# Substitutions in a minibinder against a trigger factor domain protein

The target was the trigger factor C-terminal domain-containing protein from Candidatus Woykebacteria.

Target sequence: MVTGCETLPVSVEELQVELDKIEEEVEERVQIGELVSPSDIREALRKATLALVLRIRGATEDGVLPVEVAEAITTWRKQVDNELTEGASVVRPG

Starting minibinder: SEEEEEEERELLSSLVLSVIKFYQELMEDEKPTLEKIISMLSPARDNLEEIKENAAKNKRVRKLVERLIKLIEVIMIALEKRIEEQ

The two are predicted to dock like this:
């Protein structure tokens, strides 16, 4: 069943549970003044994007994600990854 | 500074909670139309624009938000095109 890809095969219901968990963790951190990390943001964005893809596919007649949407998401992920990599390459590994 | 770190934390928290709120709205309708999805994306983009303005002095958060706004805009255009094709 698991394809090694945690993105598109994941059901909307599973994404809902995962995002509810992230919301709970973020709200708790905000209430106690702890730092919300870029990793928390990336994970929430990744899961929300997957949910959006699943809803779009369900809204099309053929269940196919428009290629322009797929390209936009791919481009966006590369841009975010590049920016985080640039930050990491500036910081010396200890 | 501690004030700058606190402001960044608040901006990042606002961003994450905004994303999650959009997701929750998206999930409430089990079978939205493409038009409905566009109508949910438009206010999400507007909320991100507000976060971007609040992040004027935080380049890191501003970049993240700008890229999200661009993604949303491209997706909205693509969905509008798909509606015209169907």
């Amino acid at each position: 069943m698991v394809t090694g890809c945690e993105t598109l095969p994941v059901s909307v219901e599973e994404l809902q549970v995962e995002l509810d968990k992230i919301e709970e963790e973020v709200e708790e951190r905000v209430q106690i003044g702890e730092l919300v990390s870029p990793s928390d943001i990336r994970e929430a964005l990744r899961k929300a994007t997957l949910a959006l893809v699943l809803r779009i596919r369900g809204a099309t007649e053929d269940g196919v994600l428009p290629v322009e949407v797929a390209e936009a998401i791919t481009t966006w992920r590369k841009q975010v990854d590049n920016e985080l990599t640039e930050g990491a390459s500036v910081v010396r590994p200890g | 500074s501690e004030e700058e770190e606190e402001e960044e934390r608040e901006l990042l928290s606002s961003l994450v909670l905004s994303v999650i709120k959009f997701y929750q709205e998206l999930m409430e309708d089990e079978k939205p139309t493409l038009e409905k999805i566009i109508s949910m994306l438009s206010p999400a983009r507007d909320n991100l624009e507000e976060i971007k303005e609040n992040a004027a002095k935080n380049k890191r958060v501003r970049k993240l938000v700008e890229r999200l706004i661009k993604l949303i805009e491209v997706i909205m255009i693509a969905l509008e095109k798909r509606i015209e094709e169907q």

All structures and changes in binding described here were predicted and scored by computer rather than measured.

## Polar contacts along helices 1 and 3

Trial 1 made Leu15Val, Glu30Gln and Arg67Lys in the starting binder and ranked worse, so the start remained the reference, the best design so far. In helix 3, Lys67 kept arginine's salt bridge to target Glu83 but packed against target Val80 instead of Gln79, and its backbone hydrogen-bonded to target Trp76. The other two positions had little or no target contact, and no single cause stood out.

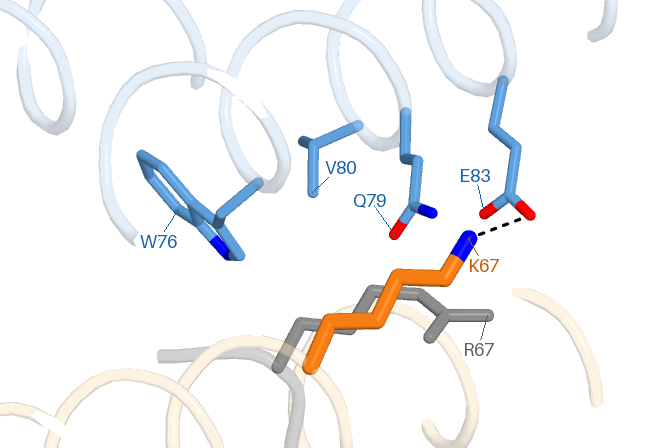
Arg67Lys is shown with the old side chain in gray, the new one in orange, and target Trp76, Gln79, Val80 and Glu83 in blue. Here and below, any dashes link polar atoms that lie close in one sampled model; the text follows the consensus of the predictions, so the two can differ.

Trial 2, Thr33Tyr with Ala78Ile, gave a large predicted loss. Loop residue Thr33 had only grazed target Ala59, and Ala78 in helix 3 had grazed target Glu68 and Val69. The variant could not be placed reliably. Both substitutions added bulk, so crowding was a possible cause.

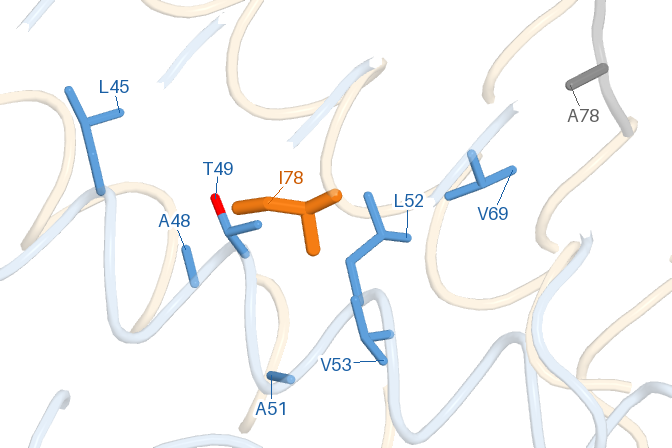
Ala78Ile is overlaid on the earlier design's pose, with target Leu52, Val53 and Val69.

In trial 3, Arg9Ser and Leu34Val made a poorer predicted binder. Arg9 in helix 1 had hydrogen-bonded to the backbone of Gly33 in a target loop; the shorter serine bonded to that loop at Val36 instead. In helix 2, Val34 still met target Ala59. Binder Leu26 also lost target Ala51, but the two substitutions' effects could not be separated.

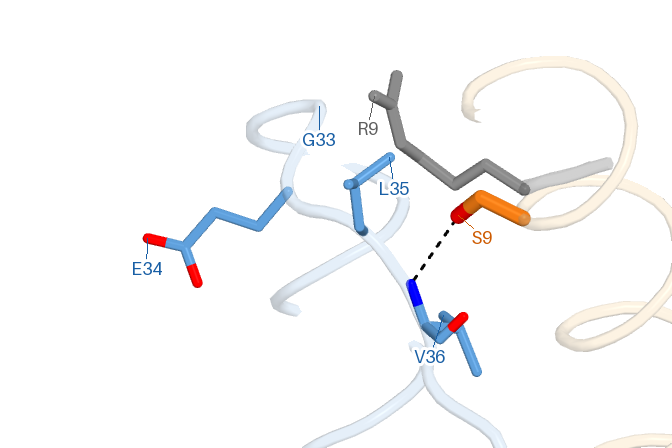
Arg9Ser appears beside target Gly33, Glu34, Leu35 and Val36.

Trial 4 combined Arg60Lys, Arg67Gln and Arg82Glu, ranked level with the reference and was not kept. Helix 3 gave up salt bridges from position 67 to target Glu83 and from position 82 to target Asp62, while Glu82 settled against target Pro66. Position 60 was marginal throughout. The bridges were apparently dispensable, or their loss was offset.

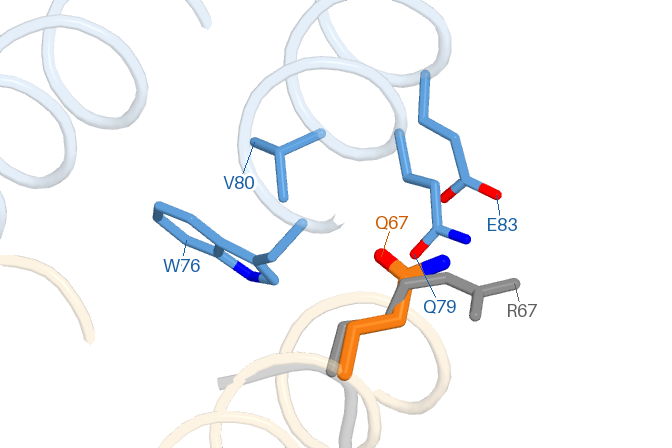
Arg67Gln is drawn with target Trp76, Gln79, Val80 and Glu83.

With Arg9His and Leu26Phe, trial 5 was inferior by the score. His9 lay against target Leu35 and Val36 without arginine's hydrogen bond. Farther along helix 1, Leu26 had packed against target Ala51, Leu52 and Arg55, whereas Phe26 kept only Leu52 and a backbone hydrogen bond to Arg55. Either the missing bond or the ring's fit could have been responsible.

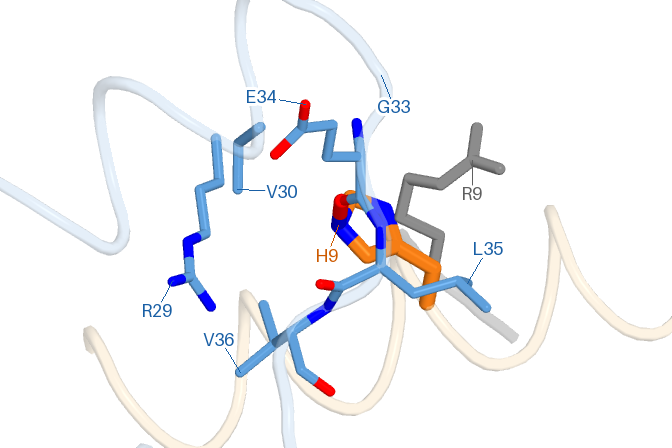
Arg9His is shown near target Gly33, Leu35 and Val36.

## The hydrophobic face and its borders

Trial 6 made Val19Phe alone and produced a predicted loss. In the middle of helix 1, the ring met the same target residues as valine, Ala44 and Leu45, while binder Val74 lost target Ala72. In these surroundings, the extra volume found no new partners and may have disturbed helix 3.

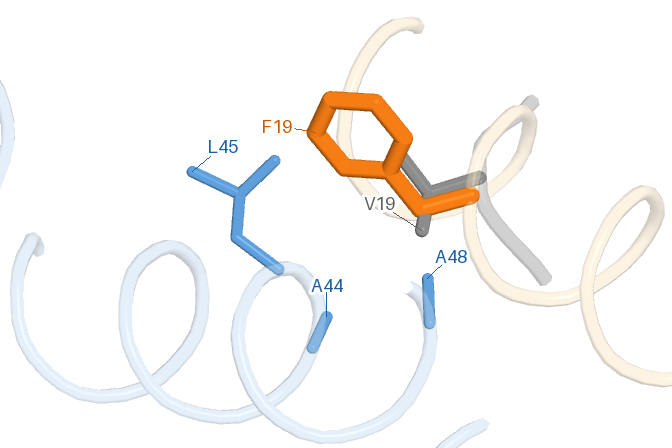
Val19Phe appears with target Ala44, Leu45 and Ala48.

Trial 7, carrying Val16Asp, Val74Ile and Leu79Asn, ranked far worse. No dependable complex was predicted. Val16 had rested against target Val26 and Ile41, Val74 against target Ala72, and Leu79 against target Ile56. Burying a charge or an amide without polar partners is costly, which made Asp16 and Asn79 the likelier causes.

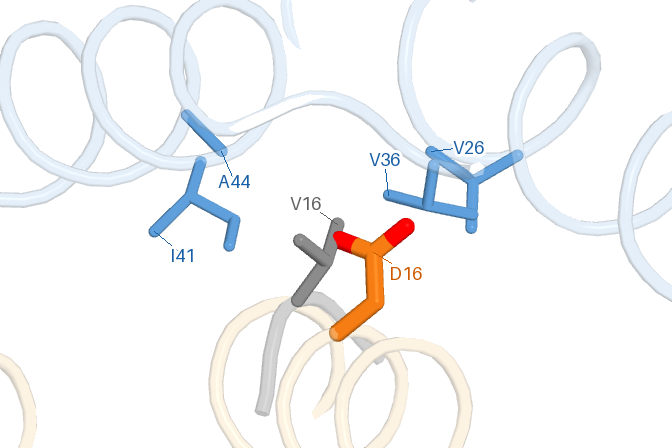
Val16Asp is superimposed on the earlier design's pose, among target Val26, Val36, Ile41 and Ala44.

Gln24Lys and Ile75Val left the ranking essentially unchanged in trial 8, and the reference stood. Lys24 in helix 1 replaced a hydrogen bond to target Glu23 with salt bridges to target Asp20 and Glu23. Val75 in helix 3 retained target Val69. Salt bridges compete with water and may have added little here.

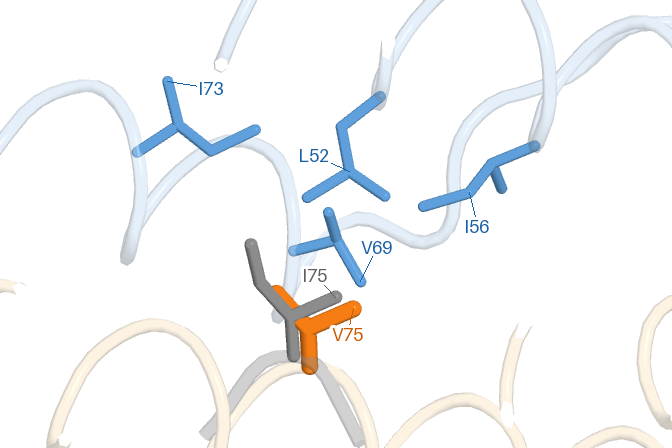
Ile75Val is drawn with target Leu52, Ile56, Val69 and Ile73.

Trial 9 introduced Val16Leu, Leu26Phe and Leu71Arg and was a much poorer predicted binder. Its position on the target was uncertain. Leu71 in helix 3 had sat against target Ala72, Ile73 and Trp76, a nonpolar patch probably ill suited to a charge, though the two enlarged helix 1 residues could also have interfered.

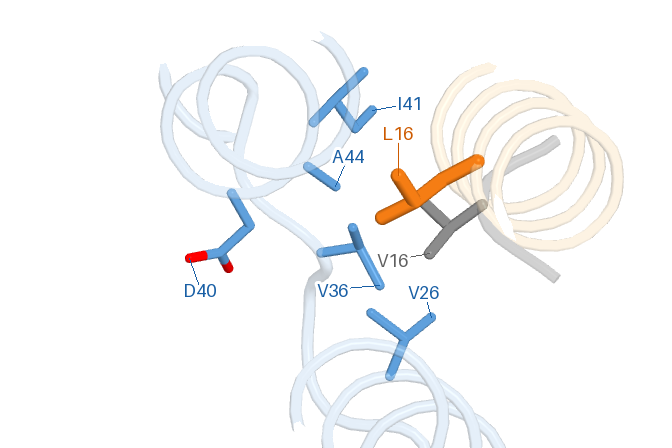
Val16Leu is shown with target Val26, Val36, Ile41 and Ala44.

Leu12Ile and Leu15Val, in trial 10, ranked worse. In helix 1, Ile12 kept target Ile41 and added target Val36, and Val15 just reached target Ile41. These contacts did not explain the loss. Both new residues branch at the beta carbon, which generally suits a helix less well than leucine's shape.

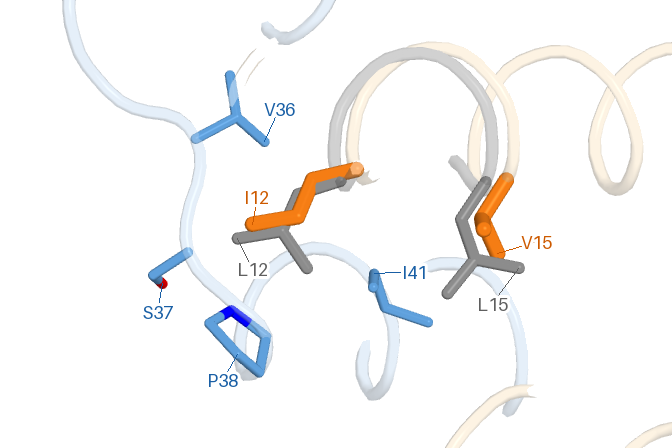
Leu12Ile and Leu15Val appear near target Val36, Pro38 and Ile41.

Trial 11 paired Glu6Arg with Leu71Phe for a predicted gain and became the reference. Phe71 preserved the contacts with target Ala72, Ile73 and Trp76 and extended to target Leu52. Position 6 in helix 1 had no consistent partner before or after. Fuller packing of the nonpolar patch was the likelier explanation, although the ring was not tested alone.

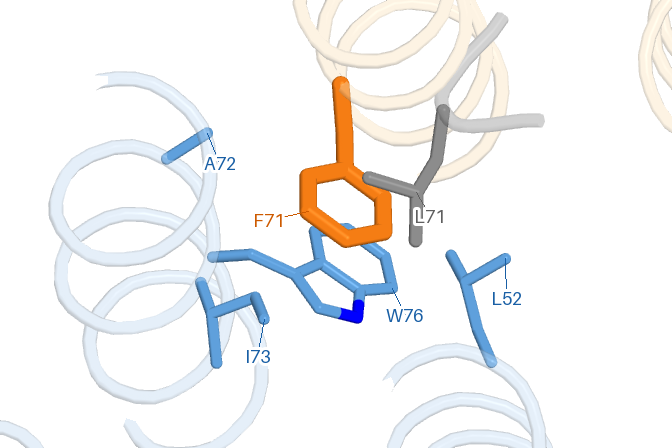
Leu71Phe is drawn among target Leu52, Ala72, Ile73 and Trp76.

## The edges of the interface

Trial 12, with Ile77Lys, Ala78Gly and Arg82Glu, was superior by the score, and all three were carried forward. Near the end of helix 3, position 82 again exchanged its salt bridge to target Asp62 for packing against target Pro66. Lys77 made no lasting contact and Gly78 very little, but binder Ile75 gained target Ile73. Glycine may have let the helix settle closer, though its share could not be isolated.

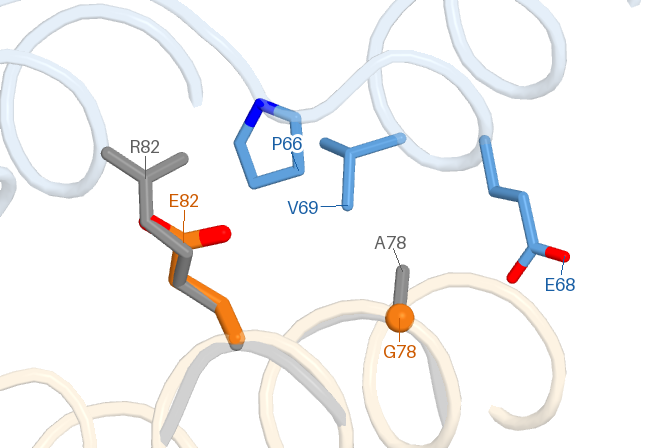
Arg82Glu and Ala78Gly are shown with target Pro66, Glu68 and Val69, the old binder overlaid on the new pose.

Arg9Asn, Met27Ala and Asn54Glu made trial 13 a better predicted binder and the next reference. Arg9 had by then touched only target Leu35; Asn9 added packing and a hydrogen bond at the backbone of target Val36. Serine had made that bond in a losing variant, so the bond alone was an insufficient explanation. Ala27, at the end of helix 1, surrendered methionine's packing against target Leu19, Ala51 and Arg55, and Glu54 in helix 2 stayed off the interface. New contacts from binder Val16, Leu17 and Ile20 suggested that helix 1 had reseated.

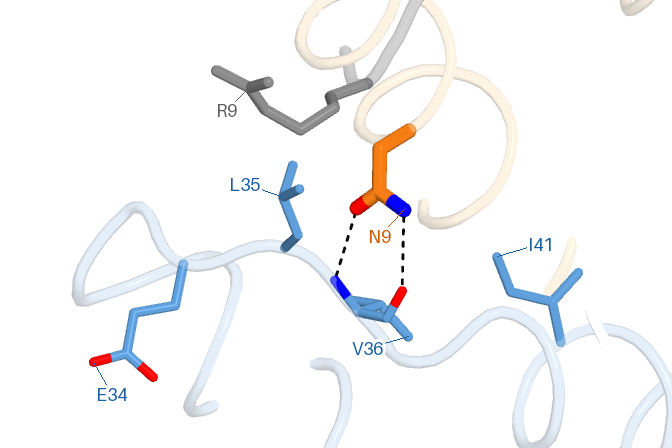
Arg9Asn appears beside target Glu34, Leu35, Val36 and Ile41.

Trial 14 made only Arg67His, ranked better and was adopted. Histidine kept arginine's packing against target Trp76 and Gln79 and added a hydrogen bond to Gln79, while binder Lys63 gained a salt bridge to target Glu83. A compact polar ring seemed to suit this mixed aromatic and polar site.

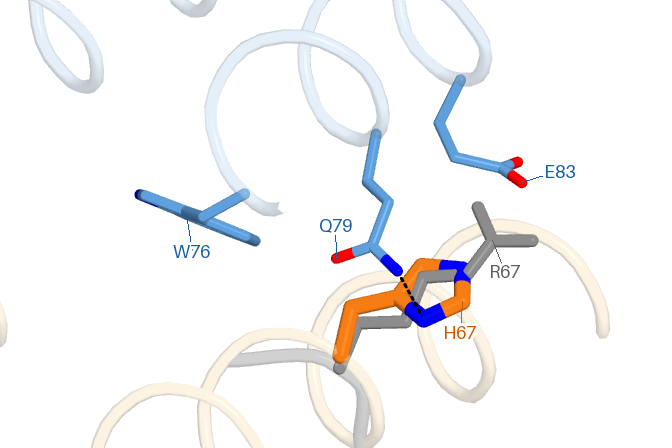
Arg67His is drawn with target Trp76, Gln79 and Glu83.

Glu82Gln, in trial 15, made no appreciable difference to the score and was not retained. Both side chains lay against target Pro66, suggesting that this contact did not need a negative charge.

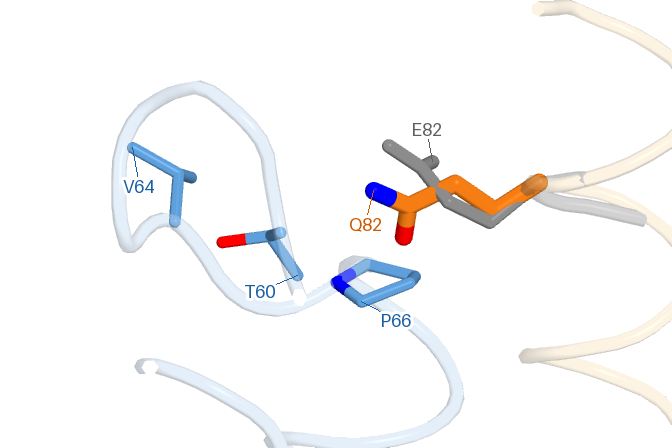
Glu82Gln is shown near target Thr60, Val64 and Pro66.

## The central helical contacts and adjoining loop

Trial 16 brought Tyr23Leu, Glu30Lys and Leu64Tyr together and was inferior by the score. Leu23 in helix 1 kept tyrosine's partners and added target Leu15 and Ala48. However, loop position 30 lost its backbone hydrogen bond to target Arg55. In helix 3, Tyr64 lost leucine's packing against target Trp76 and Val80 while bonding to the backbone of target Glu83. The lost contacts may have outweighed the new ones.

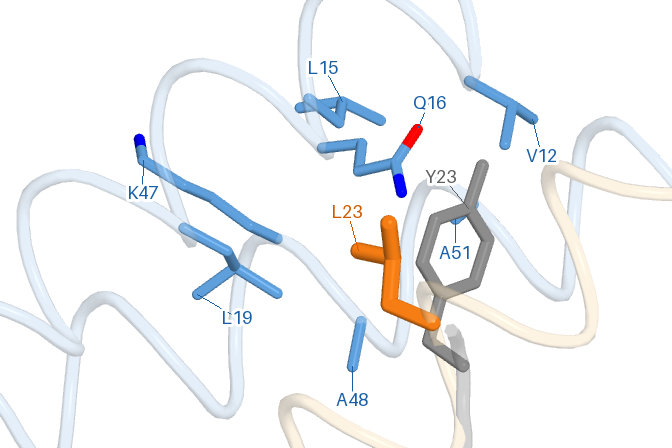
Tyr23Leu appears among target Leu15, Gln16, Leu19, Ala48 and Ala51.

Val16Tyr, Ile37Thr and Gln86Leu caused a large predicted loss in trial 17. Tyr16 lost target Leu45 and reached target Ile22, Val26, Val36 and Asp40, and the binder shifted. Thr37 in helix 2 traded target Ile56 for Arg55, while terminal Leu86 had no stable partner. Tyrosine's wider reach may have reflected displacement rather than a better fit.

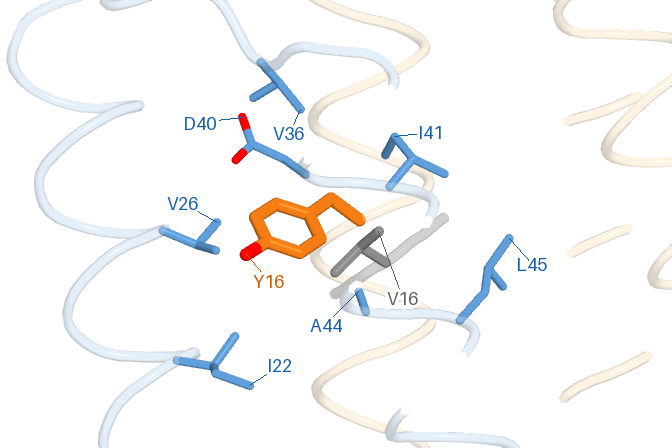
Val16Tyr is drawn with target Ile22, Val26, Asp40, Ile41 and Leu45.

Trial 18, Pro32Met with Ile75Leu, ranked far worse. Met32 loosened the loop's packing against target Arg55, Leu75 still met target Val69, and binder Lys21 lost a salt bridge to target Glu27. These modest changes hardly accounted for so large a loss; removing proline's restraint on the loop may have contributed.

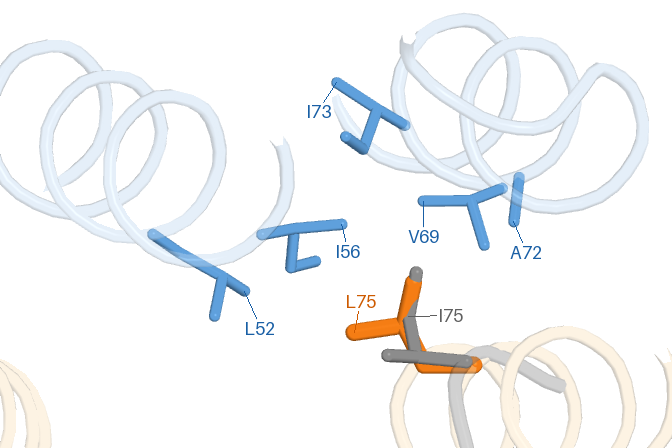
Ile75Leu is shown with target Leu52, Ile56, Val69 and Ile73.

Trial 19 combined Val19Phe, Tyr23Asn and Lys31Arg, gave a predicted gain and became the reference. Where valine had touched target Leu45, Phe19 met target Ala48, Thr49 and Leu52. Asn23 kept target Leu19, gave up target Gln16 and Ala51, and hydrogen-bonded to the backbone of target Ala48. Binder Phe22 gained target Leu52, and Phe71 gained target Thr49. Arg31 had no regular partner, and its loop lost contacts with target Arg55. Since Val19Phe alone had lost in trial 6, the smaller residue one turn away may have made room for the ring, although the intervening substitutions could also have mattered.

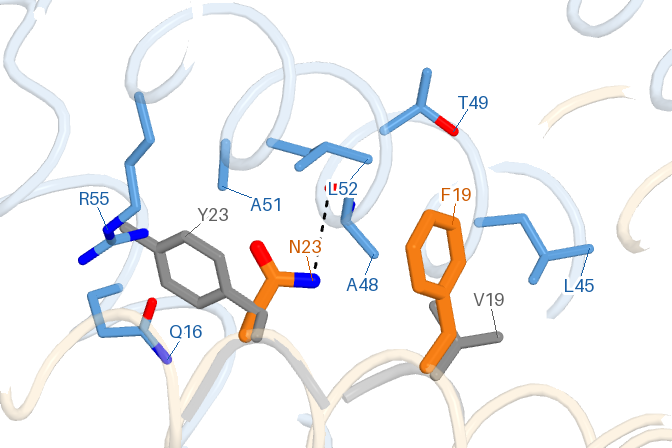
Tyr23Asn and Val19Phe appear with target Leu45, Ala48, Thr49 and Leu52.

## The interface as a whole

The design from trial 19 was the best overall, ranking far better than the start, with a confidently predicted interface. It carried Glu6Arg, Arg9Asn, Val19Phe, Tyr23Asn, Met27Ala, Lys31Arg, Asn54Glu, Arg67His, Leu71Phe, Ile77Lys, Ala78Gly and Arg82Glu.

Final sequence: SEEEEREENELLSSLVLSFIKFNQELAEDERPTLEKIISMLSPARDNLEEIKEEAAKNKRVRKLVEHLIKFIEVIMKGLEKEIEEQ

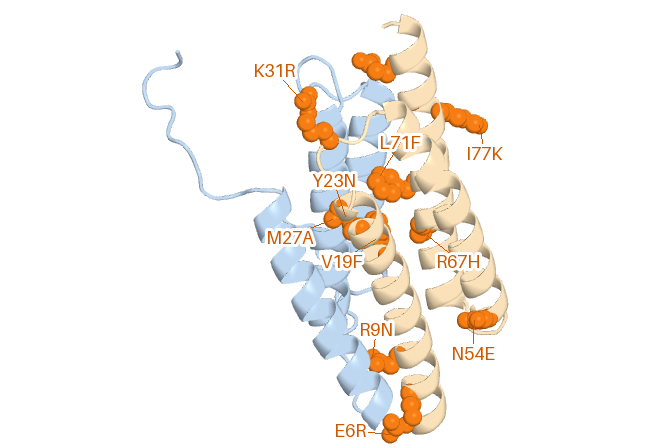
The whole final complex shows the target in pale blue, the binder in pale orange and side chains that differ from the start as orange spheres.

The predictions favored a broad hydrophobic face, mainly on binder helices 1 and 3. It had a small nonpolar residue at 16 against target Ile41, Ala44 and Leu45, aliphatic residues at 37, 75 and 79 around target Ile56, and Leu64, Leu68 and Phe71 around target Trp76. Phenylalanine at 19 was favored in a design with a small polar neighbor at 23, where it reached target Ala48, Thr49 and Leu52.

At the edges, the predictions favored compact hydrogen-bonding side chains: binder Asn9 at the backbone of target Val36, and His67 at target Gln79, the only gain traced to a single substitution. Binder position 82 accepted glutamate or glutamine, and extra salt bridges from position 24 brought no evident benefit.

The features to avoid, all inferred from combined substitutions, were charged or polar residues at binder positions 16, 37, 71 and 79, added bulk at 16, 26, 64 and 78, and replacement of Pro32 together with Ile75. Touching more of the target did not reliably improve predicted binding; a side chain's value appeared to depend on the room its neighbors left it.